The target is the bacterial transcription antitermination protein NusB.

Target sequence: MIYKPKAREDAFLILYQWEMKGEDPFALAEEYIRMKNIKYSERRRYVRKMVRTFMENWKEVDKILGQMVEDWDLDRLGYVERNILRVALTELMFLKVKNPKQAIFDYVKLTLKYAGKTPARFVNGVLGRFLRDKLSFA

Starting minibinder sequence: MTDKEIADKIIAFLSENPEYLKDLSEFLGFLANLYEQMGADLSKVPSEEFREYVELSVAIADDDELNEAIAFVEEKEA

Backbone model:
């Protein structure tokens, strides 16, 4: 039940490693799952689903992210906030999230943990805008 | 005041005066997410989750937002 907050962190760390190392993201995900000894099967499945869904849709995710950061180049983002936003947009765009506000809470909390206050405010602004724009035309 | 002291002050205030959560969310925008979940009914979220929302809202707020929220709380407590 409470596996999604942990899986969100797992997926972020896997994509962070992927960007840093340039290795196969699916191999990195499996190594991460093994090294963390993730025993709960729904957490493992959700981590894999998020990584696969991003890799299948990364062009659209990065396009939307570029629009959301108000014409800033993606390269101007730190690796932490960039990969948190990639995971968050992947989940919000392609996976059925019952409580999108709670998902945003988790991603802002992760950003504060790994990058600090200013990046966390930025991530909150981006994801809040994404939800408002999505709901305005639904 | 430290972020913890501010958060504790707001938590104590909203625990006694949950009807002002909407007003505070206008100064601390992240509290709008909490208001959407619980309105003025503290029983709709676990107390630990309520506390975490307020703490995170304070941690990411800028100084002007914090000063406005503190002034609002102090005005209502006067």
């Amino acid at each position: 039940m409470i596996y999604k907050p942990k899986a969100r962190e797992d997926a972020f760390l896997i994509l962070y490693q992927w960007e840093m190392k340039g290795e196969d993201p699916f191999a990195l995900a499996e190594e991460y799952i093994r090294m963390k000894n993730i025993k709960y099967s729904e957490r493992r499945r959700y981590v894999r689903k998020m990584v696969r869904t991003f890799m299948e849709n990364w062009k659209e995710v990065d396009k939307i992210l570029g629009q959301m950061v108000e014409d800033w180049d993606l390269d101007r983002l730190g690796y932490v906030e960039r990969n948190i936003l990639r995971v968050a947009l992947t989940e919000l765009m392609f996976l059925k999230v019952k409580n999108p506000k709670q998902a945003i809470f988790d991603y802002v909390k992760l950003t504060l943990k790994y990058a600090g206050k200013t990046p966390a405010r930025f991530v909150n602004g981006v994801l809040g805008r994404f939800l408002r724009d999505k709901l305005s035309f639904a | 005041m430290t972020d913890k002291e501010i958060a504790d002050k707001i938590i104590a205030f909203l625990s006694e005066n949950p009807e002002y959560l909407k007003d505070l969310s206008e100064f601390l925008g992240f509290l709008a997410n909490l208001y959407e979940q619980m309105g003025a009914d503290l029983s709709k979220v676990p107390s630990e989750e309520f506390r975490e929302y307020v703490e995170l809202s304070v941690a990411i707020a800028d100084d002007d937002e914090l000063n406005e929220a503190i002034a609002f709380v102090e005005e209502k407590e006067a």

All structures and binding effects described here are computed predictions, not measurements.

## Round 1: N33Y/Q37T

N33Y/Q37T leaves predicted affinity essentially unchanged. In binder helix 3, N33 only grazes target K101 and N124, whereas the larger tyrosine rests against K101, I104 and G128 and hydrogen-bonds to N124 and G128. Position 37 trades a faint contact with target N99 for one with K101. The added contacts bring no net gain, and the starting design remains the incumbent.

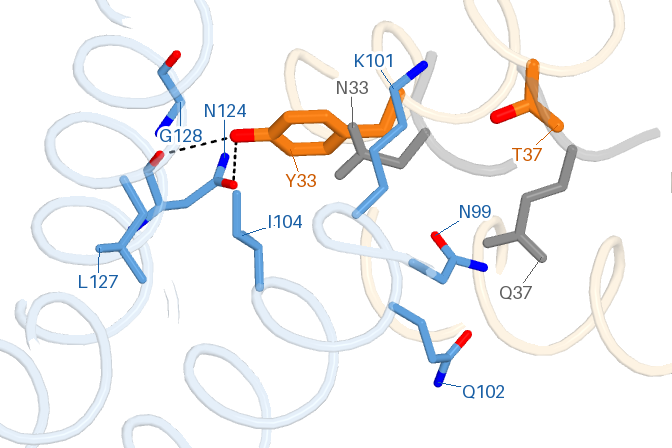
N33Y/Q37T near target N99, K101, I104, N124 and G128, with old side chains gray, new ones orange and target residues blue. These views use one predicted model apiece and draw its polar contacts as dashes; only those that persist from model to model count as bonds in the text.

## Round 2: Q37D/I60L

Q37D/I60L is predicted to impair binding. Binder Q37 lightly brushes target N99, while I60, in helix 4, leans on target R121 and makes a backbone hydrogen bond to it. The variant cannot be placed reliably, so neither the new charge nor the altered branching can be singled out.

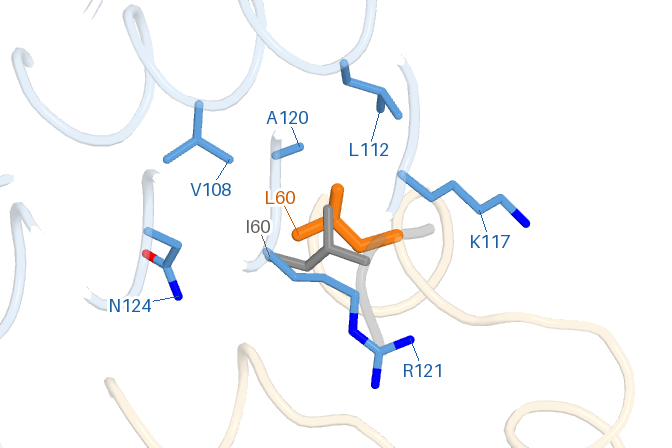
I60L near target V108, R121 and N124.

## Round 3: F30L/A59L

Predicted affinity falls with F30L/A59L. The binder's F30 ring lies against target F105, V108 and N124, and A59 just reaches L112 and K117. The new binding mode is uncertain; leucine may underfill the first site or crowd the second.

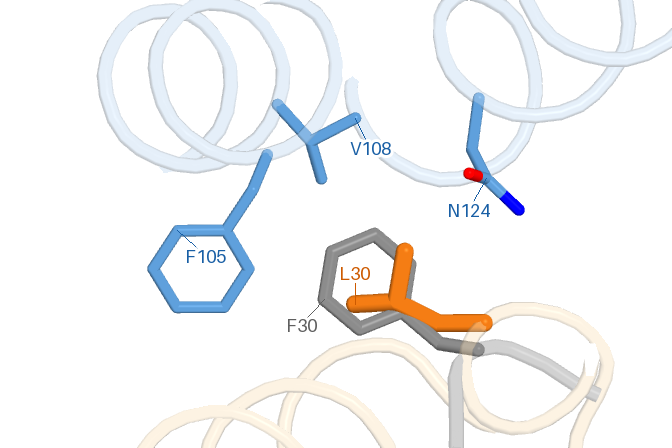
F30L near target F105, V108 and N124.

## Round 4: Y53K/A59L

Y53K/A59L is computed to be unfavorable and yields no dependable pose. Lysine removes the helix 4 ring that meets target F105 and brings positive charge toward a lysine-rich surface. That could cost binding, but so could A59L, which this round shares with the previous one.

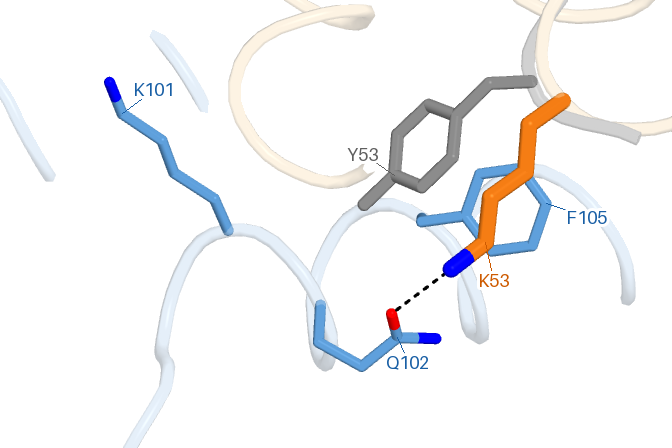
Y53K near target K101, Q102 and F105.

## Round 5: Y53H/N67D

Y53H/N67D is predicted to stabilize the complex and becomes the incumbent. Histidine keeps tyrosine's contact with target F105 using a smaller, more polar ring. Binder position 67, in helix 5, has no persistent target contact before or after. The contacts do not explain the gain.

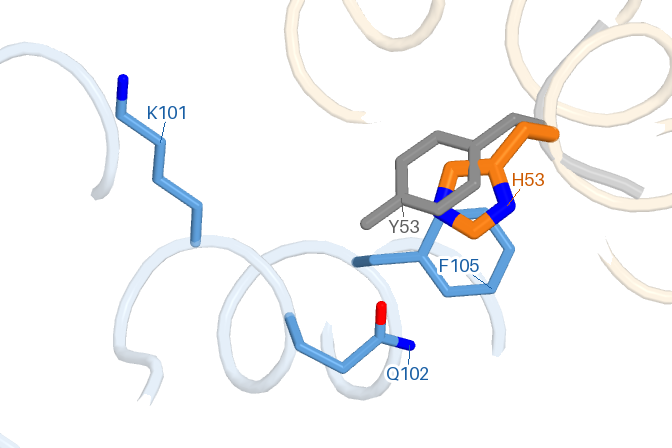
Y53H near target K101, Q102 and F105.

## Round 6: D3N/G29S

With D3N/G29S, predicted affinity rises, and both substitutions carry forward. Serine gives binder position 29, in helix 3, a hydrogen bond to target N124 that glycine lacked, although binder E52 loses a salt bridge to target K109. Position 3, in helix 1, makes no lasting target contact. The new bond or serine's greater helix propensity may help, but G29S is not tested alone.

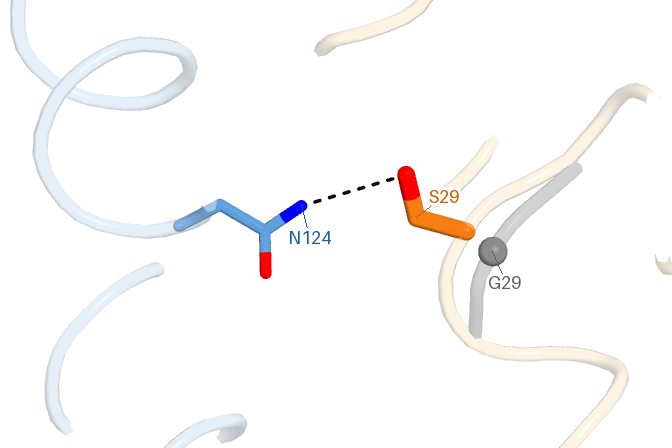
G29S near target N124.

## Round 7: A40G/F50I

A40G/F50I is predicted to improve binding greatly and becomes the incumbent. Neither loop position 40 nor helix 4 position 50 steadily touches the target, before or after, yet helix 3 changes its contacts. Binder S29 switches its hydrogen bond from target N124 to K101, F30 gains contact with K101, and N33 hydrogen-bonds to N99, while binder E36 loses its K101 salt bridge. The effect is presumably indirect, perhaps through how the helices settle together.

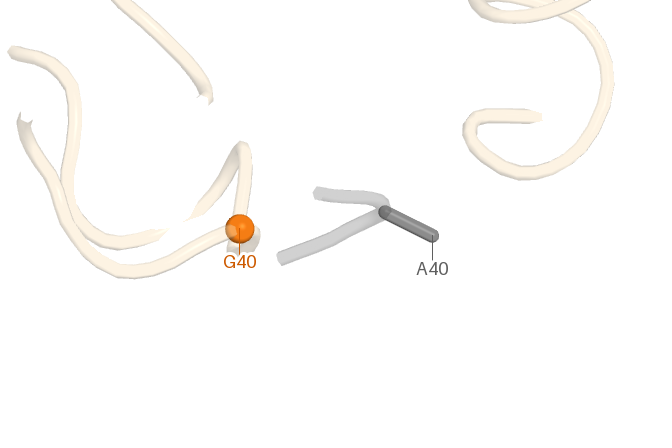
A40G, with the old binder overlaid on the new pose and no target residue close enough to draw.

## Round 8: F30D/H53G

F30D/H53G is computed to be strongly unfavorable, with no trustworthy pose. In the incumbent, F30 nestles among target K101, I104, F105 and V108, and H53 touches F105 while hydrogen-bonding to Q102. Removing both rings probably strips cover from this largely nonpolar patch, where a charged aspartate would be costly to bury.

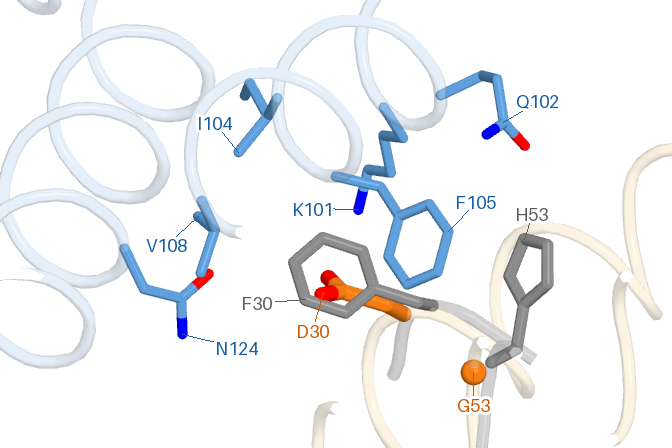
F30D/H53G near target K101, Q102, I104, F105 and V108.

## Round 9: Q37E/A61K

Predicted affinity falls sharply with Q37E/A61K. Binder Q37 now sits against target N99 and hydrogen-bonds to it, and loop residue A61 makes a backbone hydrogen bond to target K117. Glutamate cannot donate a hydrogen bond as glutamine can, and lysine may repel K117. Without a reliable pose, both explanations are tentative.

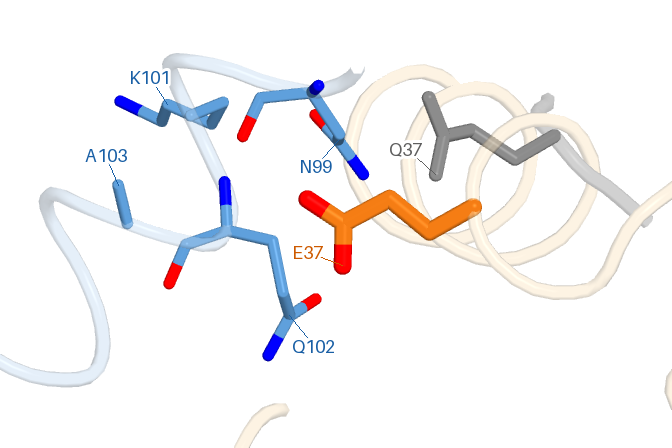
Q37E near target N99, K101 and Q102, with the variant overlaid on the earlier design's pose.

## Round 10: E52Y/D62N

E52Y/D62N is predicted to destabilize the complex severely. Binder E52 only skims target F105 and K109, and tyrosine merely grazes F105. In the binder's loop, N62 still touches target R121 but lacks aspartate's salt bridge. Charge seems to matter here, though both substitutions remove an acid near a basic target residue.

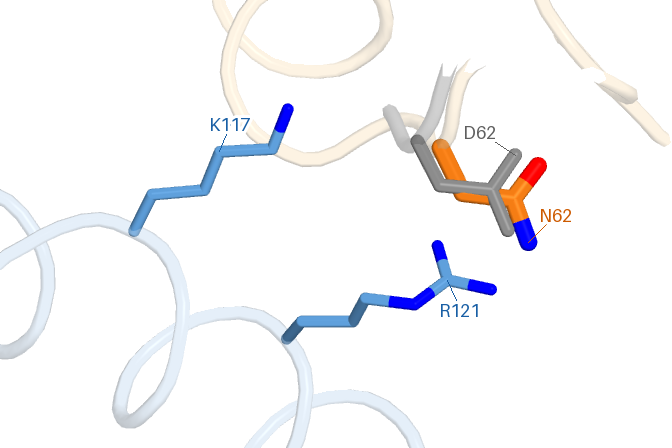
D62N near target K117 and R121.

## Round 11: Q37R/H53Q

Q37R/H53Q is predicted to impair binding substantially. Glutamine preserves histidine's contacts with target Q102 and F105, but arginine leaves N99 and hardly reaches Q102. Binder S29 returns to target N124 and E36 to K101, while the F30–K101 contact and N33–N99 bond disappear. This reverses the contact changes of round 7, suggesting that the arrangement of helix 3 matters.

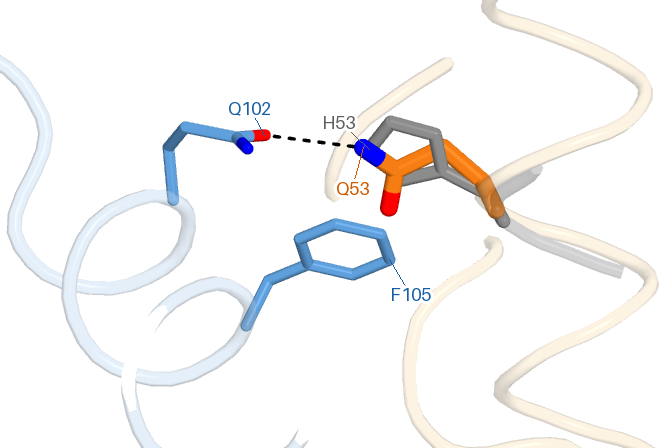
H53Q near target Q102 and F105.

## Round 12: Q37D/H53F

A large fall in predicted affinity follows Q37D/H53F. Phenylalanine still meets target F105 but cannot hydrogen-bond to Q102, and the shorter aspartate loses the bond to N99. Binder E36 regains its salt bridge to target K101, but S29 releases K101 and F30 loses both K101 and I104. The lost polar contacts may have helped seat helix 3.

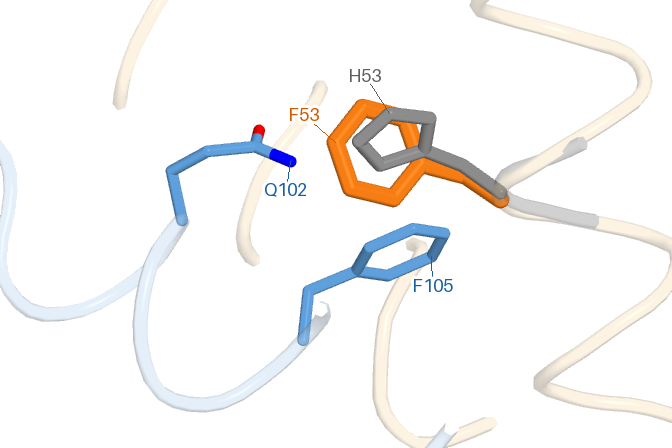
H53F near target Q102 and F105.

## Round 13: S29D/H53L

S29D/H53L is computed to be highly unfavorable, and its placement is uncertain. Leucine cannot reproduce binder H53's hydrogen bond to target Q102. Aspartate might in principle pair with target K101, serine's partner, but any such benefit does not rescue the variant.

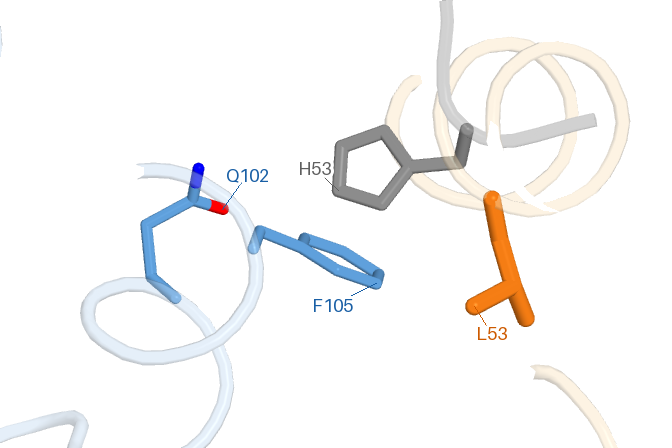
H53L near target Q102 and F105.

## Round 14: I60Y/D62Q

Predicted affinity drops steeply for I60Y/D62Q, which has no well-defined pose. Binder I60 fits against target V108 and N124, with its backbone bonded to R121. Tyrosine may be too bulky there, and neutral glutamine cannot keep D62's salt bridge to R121.

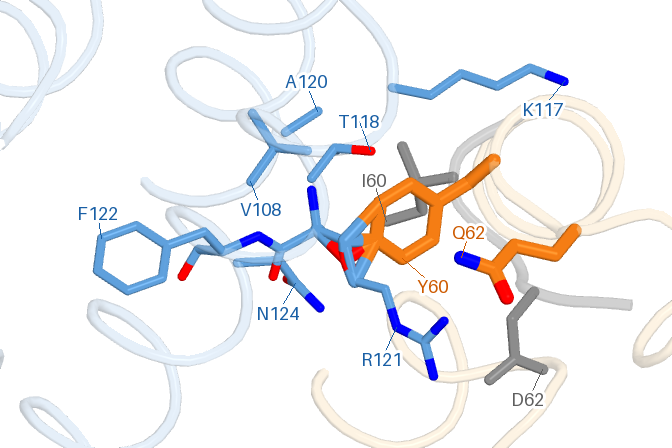
I60Y/D62Q near target V108, K117, R121 and N124.

## Round 15: F30V/E65V

F30V/E65V is predicted to destabilize the complex markedly. Of the target residues that F30 covers, the smaller valine reaches only F105. In binder helix 5, V65 gives up glutamate's salt bridge to target R121. Binder S29, Q37 and D62 also lose contacts, suggesting that both ends of the interface loosen.

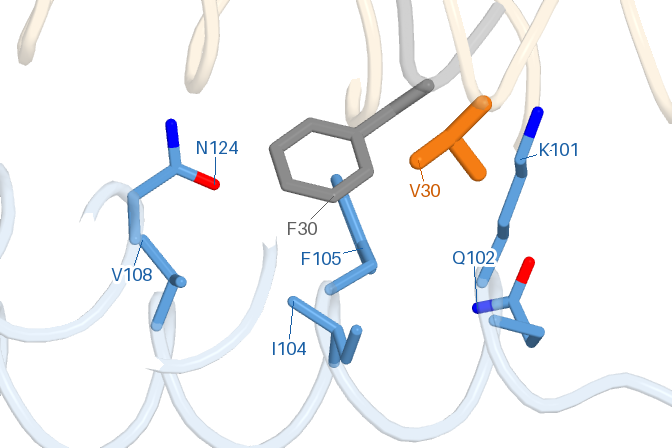
F30V near target K101, I104, F105 and V108.

## Round 16: F30L/A61V

F30L/A61V is predicted to impair binding heavily. Leucine holds target F105 and V108 but loses K101 and I104, while binder V61 keeps the backbone bond to K117. The pose shifts, and binder S29, N33 and H53 lose their hydrogen bonds to target K101, N99 and Q102, respectively. Hydrophobicity alone may not replace the ring's reach, though A61V could also drive the shift.

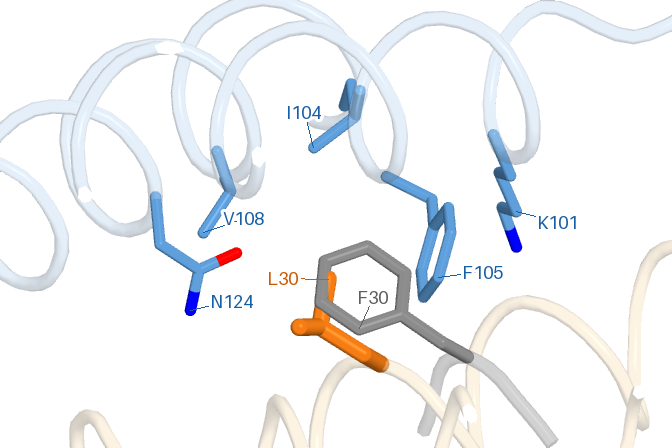
F30L near target K101, I104, F105 and V108.

## Round 17: F30R/L56Y

With F30R/L56Y, predicted affinity falls by a wide margin and no reliable pose emerges. Binder L56, in helix 4, lies against target F105, V108 and K109, sharing the nonpolar patch with F30. Arginine would bring positive charge beside target K101, and tyrosine may overfill leucine's space.

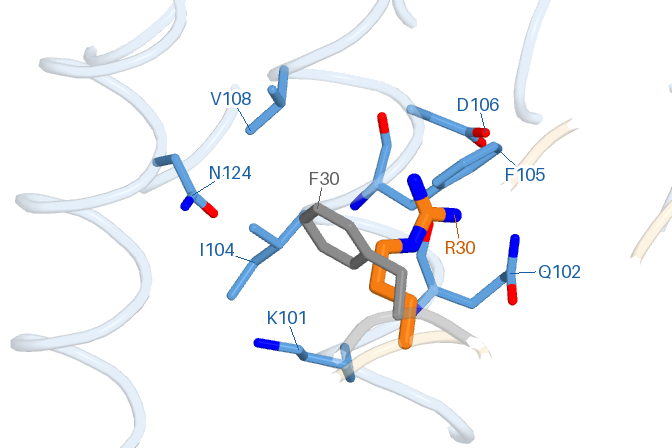
F30R near target K101, I104, F105 and V108, with the variant overlaid on the earlier design's pose.

## Round 18: L34Q/E65W

L34Q/E65W is computed to be very unfavorable. Binder position 34, in helix 3, only brushes target Q102 as either residue. Tryptophan makes no stable target contact, and both E65 and D62 lose their salt bridges to target R121. Binder H53 also loses its bond to Q102, while E52 gains contact with F105. Losing the acidic pair's hold on R121 is a plausible cause.

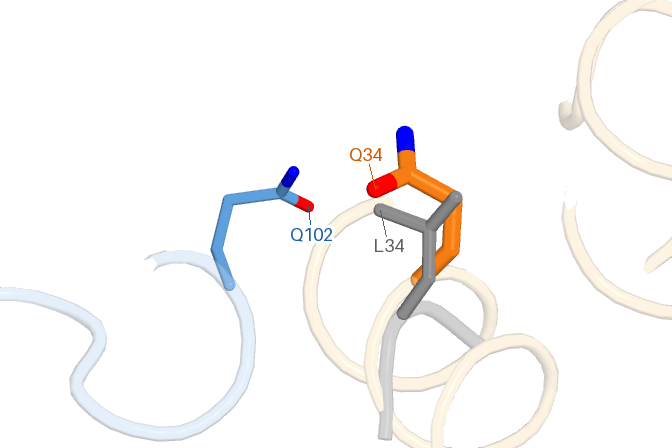
L34Q near target Q102.

## What NusB wants from a binder

The best design is the round 7 incumbent, D3N/G29S/A40G/F50I/Y53H/N67D, with predicted affinity far above the start and a confidently modelled interface.

Final sequence: MTNKEIADKIIAFLSENPEYLKDLSEFLSFLANLYEQMGGDLSKVPSEEIREHVELSVAIADDDELDEAIAFVEEKEA

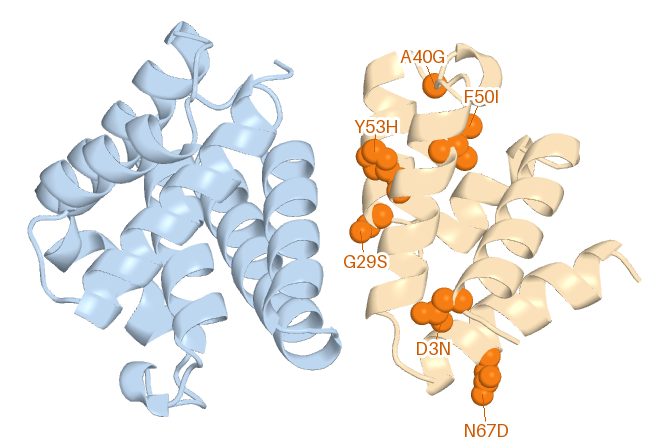
The final complex, with the target pale blue, the binder pale orange and side chains that differ from the start as orange spheres.

Because substitutions come in pairs, preferences at single positions are inferences. The predictions favor a nonpolar center over target I104, F105 and V108, supplied by a phenylalanine at binder position 30 and aliphatic L56 and I60. Beside it, they favor a compact polar ring, H53, that touches F105 and can hydrogen-bond to Q102.

At one edge, the favored side chains are neutral and polar: binder S29 bonds to target K101, and N33 and Q37 to N99. At the other, acidic D62 and E65 pair with target R121, while the backbones of I60 and A61 bond to R121 and K117. The largest gain comes with binder G40 and I50, which lie off the interface and are worth keeping together.

The predictions argue against shrinking or charging position 30, charging position 37, enlarging positions 56 and 59–61, and removing either acid facing R121.